# A nanobody against an abortive infection family protein

A phenylalanine on a helix near the end of the target chain lies beside a second helix bearing arginine, alanine and glycine. Together these helices form the nanobody's site on an abortive infection family protein from Gammaproteobacteria, whose sequence here may be a single domain.

Target: MADADSLLVSSGAPSVIDRIHTAMHGFLKAACKEAGVILPEGATLTQTYKALRTQHPALKLLGEHDGEIGRILASFAAVLDALNTLRNHGSVAHPNDKLIEVAEGSLVVNATRTIFHYLSQKLSL

Starting nanobody: QVQLQESGGGLVQAGGSLRLSCAASGSNFRIRIGGWYRQAPGKQREFVAISVRDYTEYAGSVKGRFTISRDNAKNTVYLQMNSLEPEDTAVYYCNVFDYYGDYWGQGTQVTVSA

Backbone model:
């Protein structure tokens, strides 16, 4: 039923970006708490992910064994950083000829869901 | 097919309490991230609370008065609302988020009279 495109249209752009940002940030904080990872006060979405990645045994060990896996984990950071930037700037990033379209918004939302799913399975959450 | 059913809204006097429920139904669906949002007339929908396993977070305006909780056996998320104030008047929406989708209930009205 619901996919990212449908929810973007029905809920409005800022509310979808806010919701997925809040959900992902909360999820990463929960993972950090469970693993005993100490976060800086006011940690952003990306800061929370990086702390988790470098300190959680399942993620730290994985990246240490394979440079390609390390690159995948770094790609997750870039996706989350983009989400955080979009959320902080409201609905549209830079003034250009066009606003963020449904396809681009859907891309960010779906990529974030993929990261959530992977981490949920990897960390048994 | 995931469907969310909110219940527990109504009219209550200031200082009173209500407990909202959001039950998820659908084959093999389990709530992993559950949350509550609210929308007062003429305003944008705003965050109220979220639960992710043992982590909870609240909007500053409700912290200390509202408590989110879950019953995994009933696949239900709750919002206990105490010390209600007139500014809490809104339609309250359950939001469930996971890999498969972003699901909303239809909303339940909460009206707090002075």
């Amino acid at each position: 039923m619901a996919d990212a495109d449908s929810l973007l249209v029905s809920s409005g752009a800022p509310s979808v970006i806010d919701r997925i940002h809040t959900a992902m940030h909360g999820f990463l904080k929960a993972a950090c708490k469970e693993a005993g990872v100490i976060l800086p006060e006011g940690a952003t979405l990306t800061q929370t992910y990086k702390a988790l990645r470098t300190q959680h045994p399942a993620l730290k060990l994985l990246g240490e064994h394979d440079g390609e896996i390390g690159r995948i984990l770094a790609s997750f950071a870039a996706v989350l950083d983009a989400l955080n930037t979009l959320r902080n700037h409201g609905s549209v990033a830079h003034p250009n000829d066009k606003l963020i379209e449904v396809a681009e918004g859907s891309l960010v939302v779906n990529a974030t869901r993929t990261i959530f799913h992977y981490l949920s399975q990897k960390l048994s959450l | 097919q995931v469907q969310l059913q909110e219940s527990g809204g109504g009219l209550v006097q200031a200082g009173g309490s209500l407990r909202l429920s959001c039950a998820a139904s659908g084959s093999n669906f389990r709530i992993r991230i559950g949350g509550w949002y609210r929308q007062a007339p003429g305003k944008q929908r705003e965050f109220v609370a979220i639960s992710v396993r043992d982590y909870t977070e609240y909007a500053g305006s409700v912290k200390g008065r509202f408590t989110i909780s879950r019953d995994n056996a009933k696949n239900t998320v709750y919002l206990q609302m105490n010390s209600l104030e007139p500014e809490d008047t809104a339609v309250y929406y359950c939001n469930v988020f996971d890999y498969y989708g972003d699901y909303w209930g239809q909303g339940t009205q909460v009206t707090v009279s002075a």

Nothing is measured in a lab: all structures and outcomes are computed. Numbering runs sequentially along each chain, without an antibody scheme. Each round makes one swap in the nanobody and compares it with the working design, the best so far.

## Charges and rings in CDR1 and CDR3

Round 1. What does R32K do in CDR1?

Prediction: Affinity is expected to stay about the same. Arginine hydrogen-bonds to the backbone of target L125, whereas lysine rests against target F116. Both are long and positive, and one contact may compensate for the other. R32 stays.

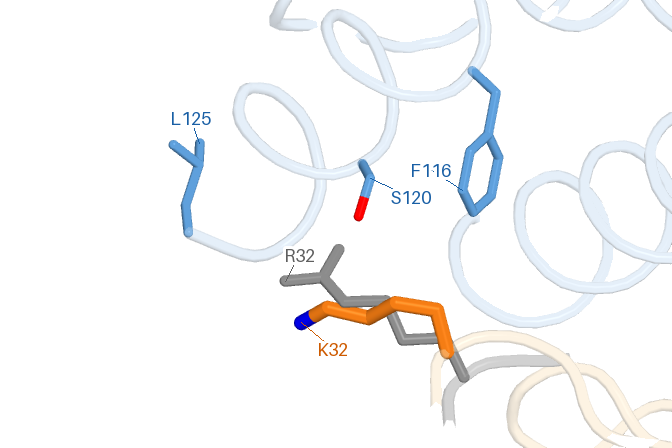
R32K near target F116, S120 and L125, with the old side chain gray, the new one orange and target residues blue. Here and below, any dashes link polar atoms that lie close in one sampled model; the discussion ignores those that don't recur across predictions.

Round 2. How does D102T fare in CDR3?

Prediction: Predicted affinity is much lower. D102 forms a salt bridge with target R19, and with threonine the model finds no reliable placement for the nanobody. A neutral hydroxyl probably cannot replace the negative charge beside that arginine. D102 stays.

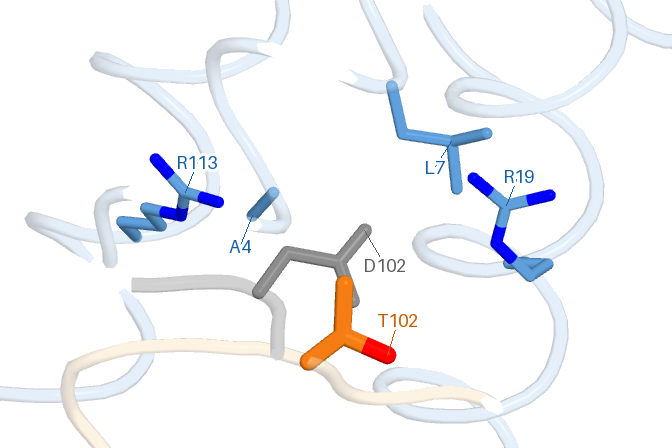
D102T with target A4, L7, R19 and R113.

Round 3. What follows from F97T, also in CDR3?

Prediction: The swap is predicted to impair binding severely. The phenylalanine ring lies against target I20, A23 and R113, while the variant's position is uncertain. Small, polar threonine likely leaves that surface poorly covered, and F97 is retained.

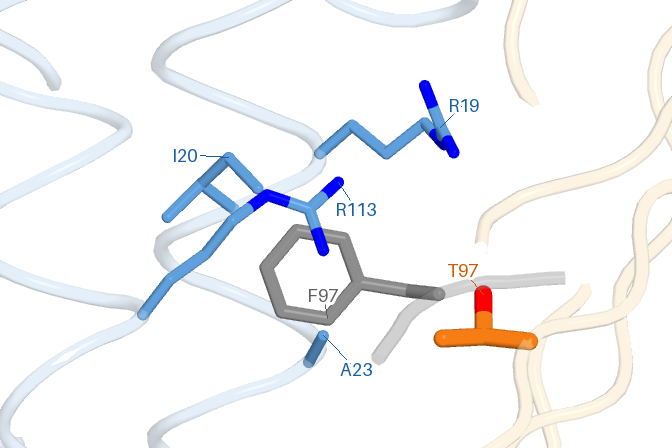
F97T with target R19, I20, A23 and R113.

## CDR2 and neighbouring CDR1

Round 4. What is the effect of V52I in CDR2?

Prediction: The nanobody is less likely to bind, by the model. Valine sits against target G26 and F27, and isoleucine yields no dependable arrangement. Glycine lets a partner come close to the helix backbone, so even one extra carbon may crowd the fit. V52 stays.

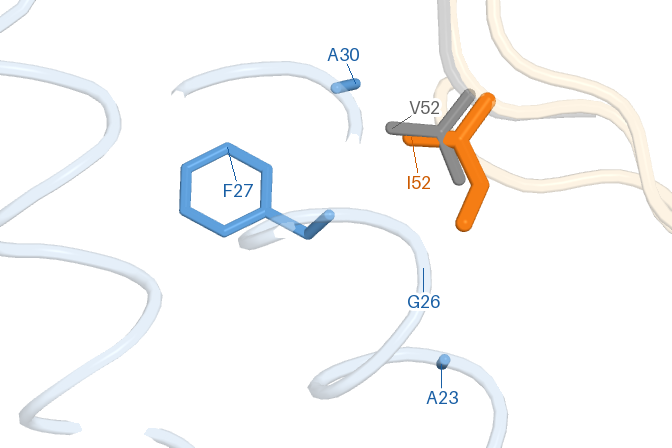
V52I with target A23, G26, F27 and A30.

Round 5. How does R53A, next along CDR2, compare?

Prediction: Predicted affinity is higher. Arginine leans on target L125, whereas alanine only grazes target A30, and binder R32 gains contact with target F116. Removing a long, charged side chain may let the neighbouring loops settle more comfortably. R53A joins the working design.

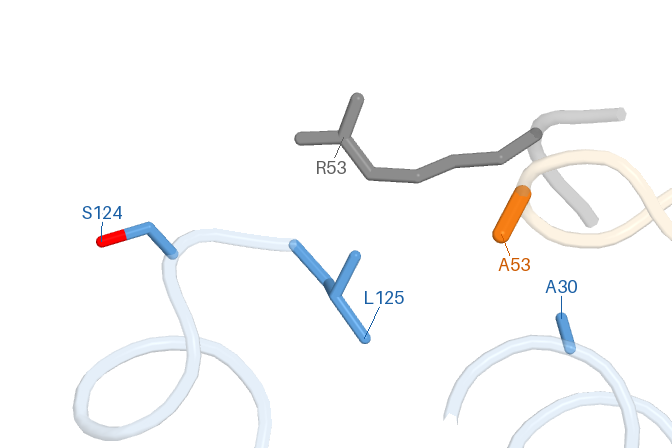
R53A with target A30, S124 and L125.

Round 6. What happens with I33M in CDR1?

Prediction: Modelled binding is essentially unchanged. Isoleucine touches target A23 and F116. Methionine keeps only A23, but binder V52 picks up F116, so the hydrophobic contact may simply be redistributed. The swap is not kept.

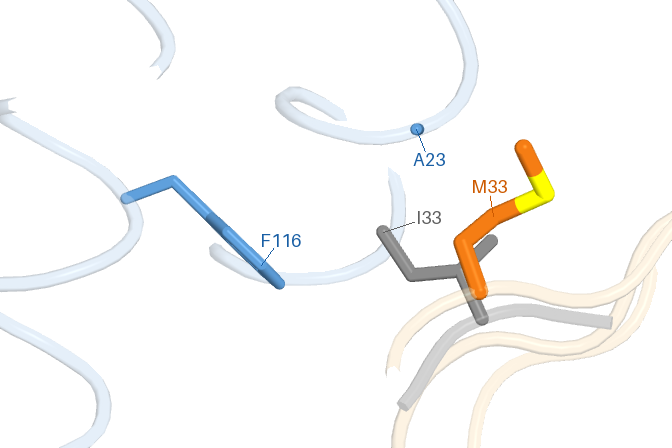
I33M with target A23 and F116.

## The tyrosines of CDR2 and CDR3

Round 7. What does Y99K do in CDR3?

Prediction: By the model, binding becomes far less likely. Tyrosine nestles against target F116, H117 and S120, and the lysine variant cannot be placed with confidence. A flexible, charged chain seems a poor substitute for a flat ring among these residues. Y99 stays.

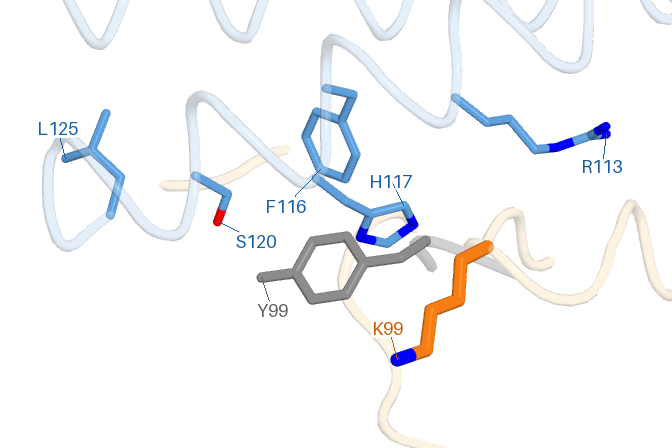
Y99K with target R113, F116, H117, S120 and L125.

Round 8. How does Y55F fare in CDR2?

Prediction: It is predicted to improve binding. Tyrosine covers target G26, K29 and A30. Phenylalanine keeps G26 and K29, while binder V52 gains target F116. The hydroxyl appears dispensable, and a less polar ring may sit better on the glycine and the lysine's carbon chain. Y55F is carried forward.

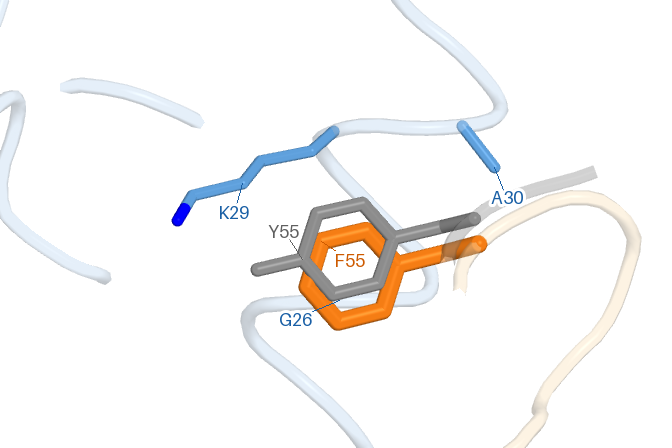
Y55F with target G26, K29 and A30.

Round 9. What follows from Y100T in CDR3?

Prediction: Predicted affinity falls. Y100 lies against target H117, hydrogen-bonds to it, and makes a backbone-to-backbone hydrogen bond with target M1. Threonine holds no lasting contact.

Elsewhere, binder Y99 loses target F116 and S120, and binder D102 loses a salt bridge to target R113. Binder R32 gains a hydrogen bond to the target's L125 backbone, and binder F97 gains target I20 and A23, but these apparently do not compensate. Y100 stays.

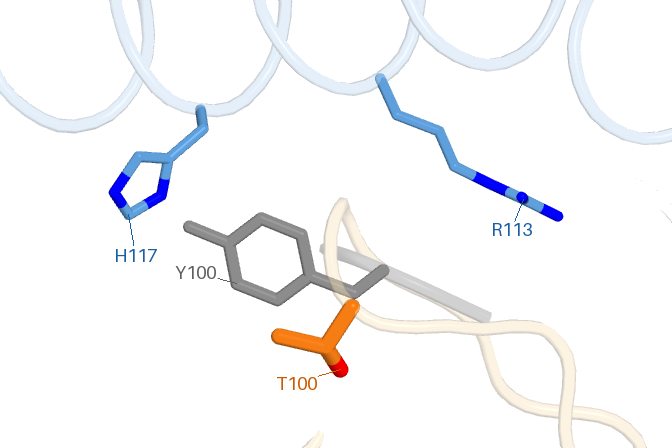
Y100T with target R113 and H117.

Round 10. What is the effect of Y99R in CDR3?

Prediction: A large loss of affinity is predicted. The tyrosine's contacts with target F116, H117 and S120 give way to an uncertain complex. Arginine's flat tip can stack on rings, yet it fares like lysine, suggesting a need for an aromatic ring, an aversion to positive charge, or both. Y99 is retained.

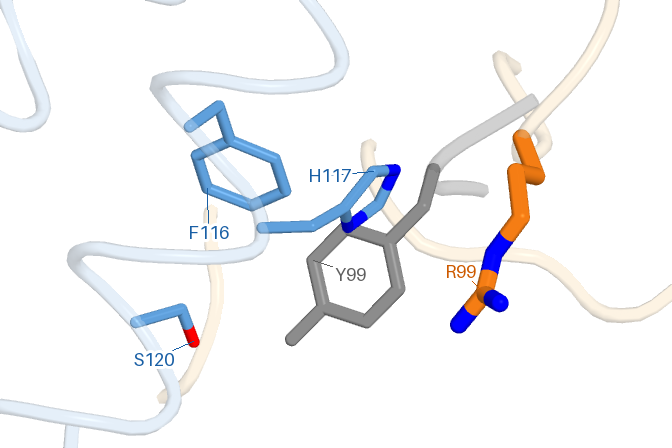
Y99R with target F116, H117 and S120.

Round 11. How does Y100N compare in the same loop?

Prediction: This swap is predicted to impair binding. Asparagine can form hydrogen bonds, but keeps none of the tyrosine's contacts with target H117 or M1. Binder F97 gains target A23, while the bridge from binder D102 to target R113 disappears again. Both small polar replacements suggest that the ring helps position CDR3. Y100 stays.

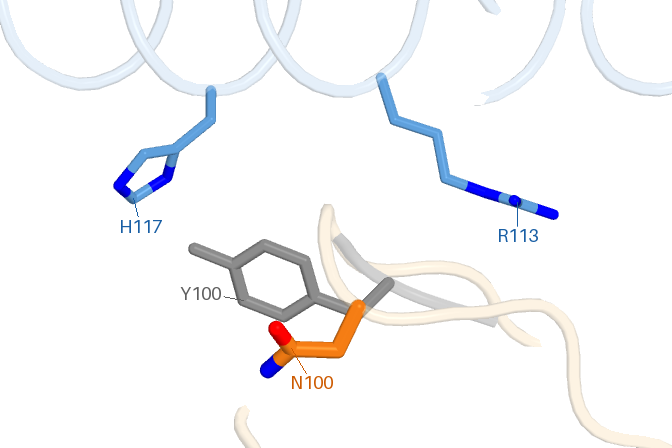
Y100N with target R113 and H117.

## CDR2 along the glycine-bearing helix

Round 12. What happens with V52D?

Prediction: The variant is far less likely to bind, by the model. Valine now touches target A23, G26, F27 and F116, and aspartate leaves the docking unresolved. Burying a charge in this nonpolar patch is probably costly. V52 stays.

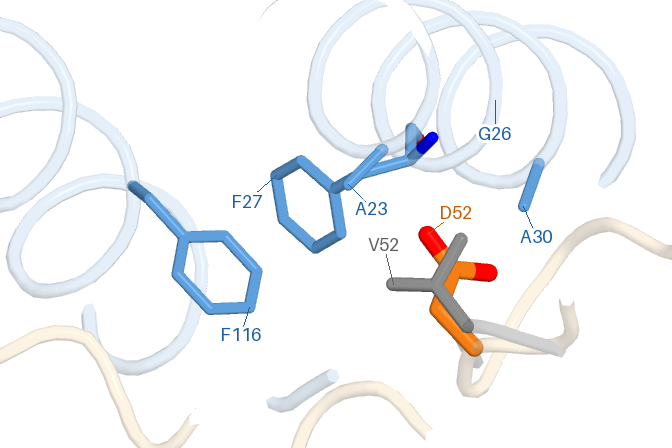
V52D laid onto the earlier design's pose, with target A23, G26, F27, A30 and F116.

Round 13. What does F55T do?

Prediction: Predicted affinity drops sharply. The ring spans target G26 and K29, and without it no convincing complex emerges. Since tyrosine and phenylalanine both fit here, threonine likely lacks the broad face needed to cover the helix. F55 is retained.

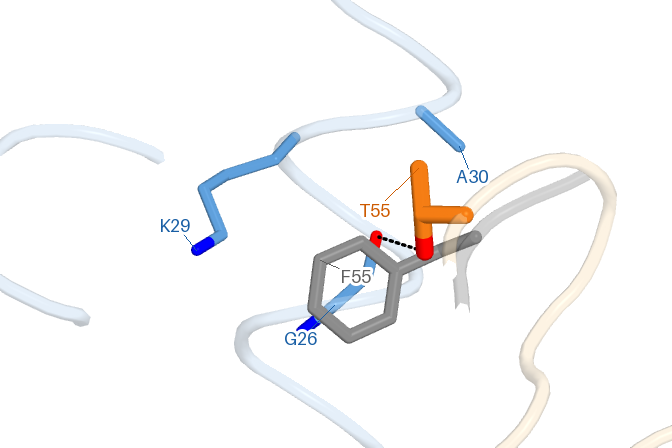
F55T with target G26, K29 and A30.

Round 14. How does V52T fare?

Prediction: It is predicted to impair binding greatly. Threonine nearly matches valine's shape, replacing one methyl with a hydroxyl, yet the model loses confidence in the placement. Polarity itself therefore seems unwelcome among target A23, G26, F27 and F116. The working design keeps valine.

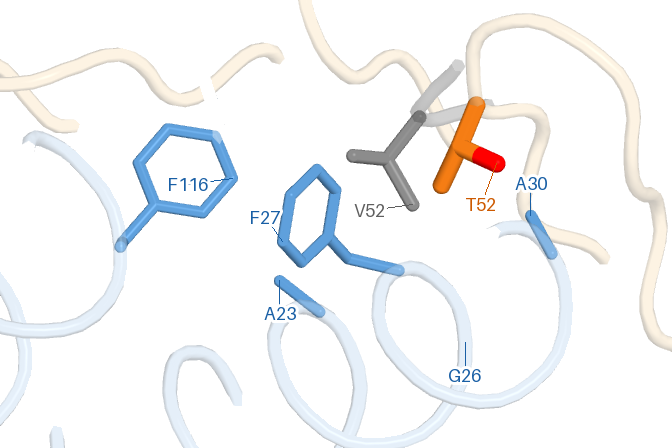
V52T with target A23, G26, F27, A30 and F116.

Round 15. What follows from V52W?

Prediction: Computed affinity is much lower. Tryptophan is largely nonpolar but far bigger, and no trustworthy fit replaces valine's contacts with target A23, G26, F27 and F116. Taken with isoleucine, aspartate and threonine, it suggests a space that is both tight and hydrophobic. V52 stays.

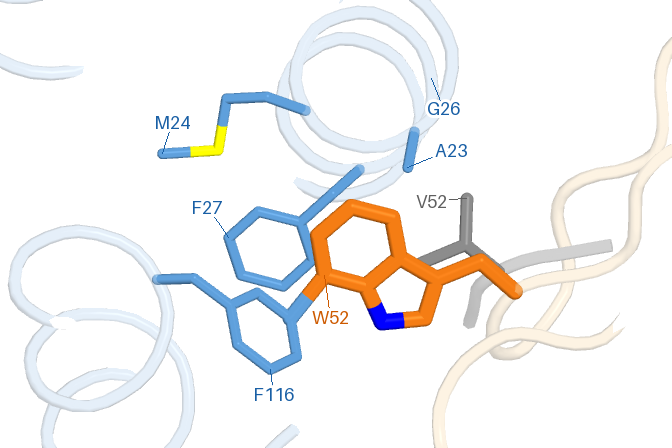
V52W with target A23, M24, G26, F27 and F116.

## CDR1 and CDR3 across the two helices

Round 16. What is the effect of I33V in CDR1?

Prediction: Predicted affinity is much higher. Valine touches the same target residues as isoleucine, A23 and F116, and binder F97 gains A23. One carbon fewer may allow closer seating, though the contacts alone do not explain so large an effect. I33V enters the working design.

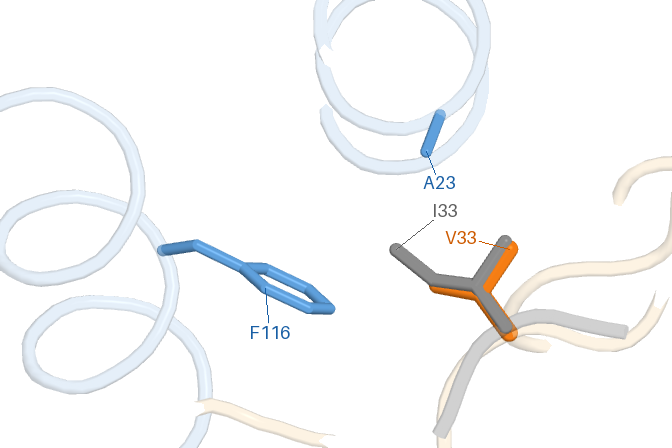
I33V with target A23 and F116.

Round 17. How does D98Y compare in CDR3?

Prediction: The swap is predicted to impair binding severely. Aspartate only brushes target R113, and tyrosine makes no persistent contact. Losses appear elsewhere: binder V52 leaves target A23, binder N95 leaves target R19, and binder Y99 leaves target F116. D98 may support the loop's shape or complement nearby positive charge, and it is retained.

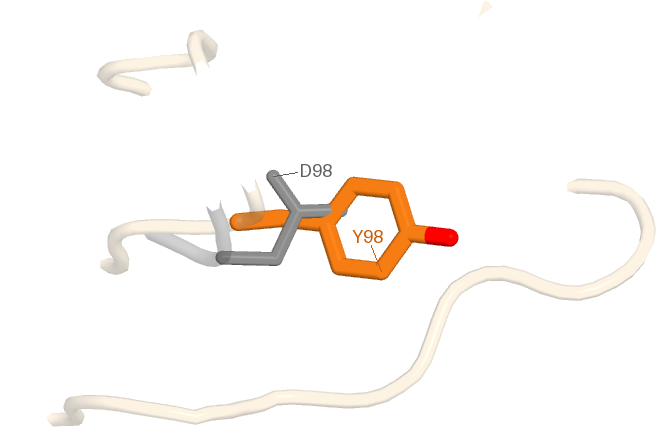
D98Y, with no target residue close enough to be drawn.

## What the target wants

The best design carries I33V/R53A/Y55F. It is far more likely to bind than the start, by the model, and its interface is confidently predicted.

Final nanobody: QVQLQESGGGLVQAGGSLRLSCAASGSNFRIRVGGWYRQAPGKQREFVAISVADFTEYAGSVKGRFTISRDNAKNTVYLQMNSLEPEDTAVYYCNVFDYYGDYWGQGTQVTVSA

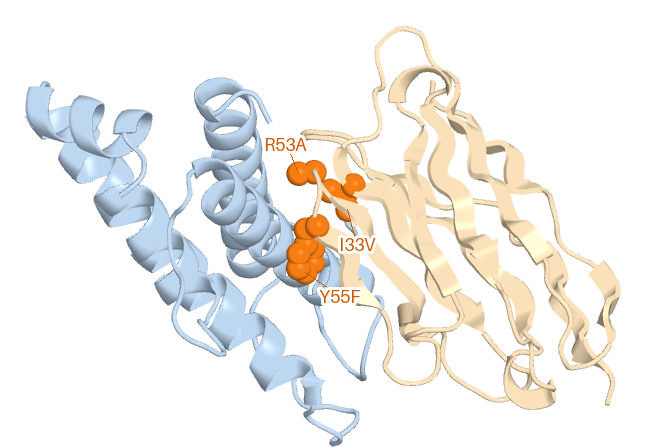
The whole final complex, with the target pale blue, the binder pale orange and side chains that differ from the start as orange spheres.

The predictions favor a compact hydrophobic centre, with binder V33 against target A23 and F116, and binder V52 reaching those two plus G26 and F27. Around it they favor aromatic rings: binder F55 over target G26 and K29, F97 on target I20 and A23, and Y99 against target F116, H117 and S120. Tyrosine is also preferred at binder position 100, although in the final model its contact is a backbone hydrogen bond to target R113.

On the charged side, the predictions favor binder D102, which bridges target R19 and R113, and retaining binder D98. Binder Y37, N95 and W104 also surround R19 but remain untested. Position 53 does better with alanine than arginine, while position 32 accepts arginine or lysine.

The changes to avoid, by the model, are extra bulk or polarity at 52, small polar residues at 55, 97 or 100, positive side chains at 99, and replacing either CDR3 aspartate, at least with the neutral residues tried.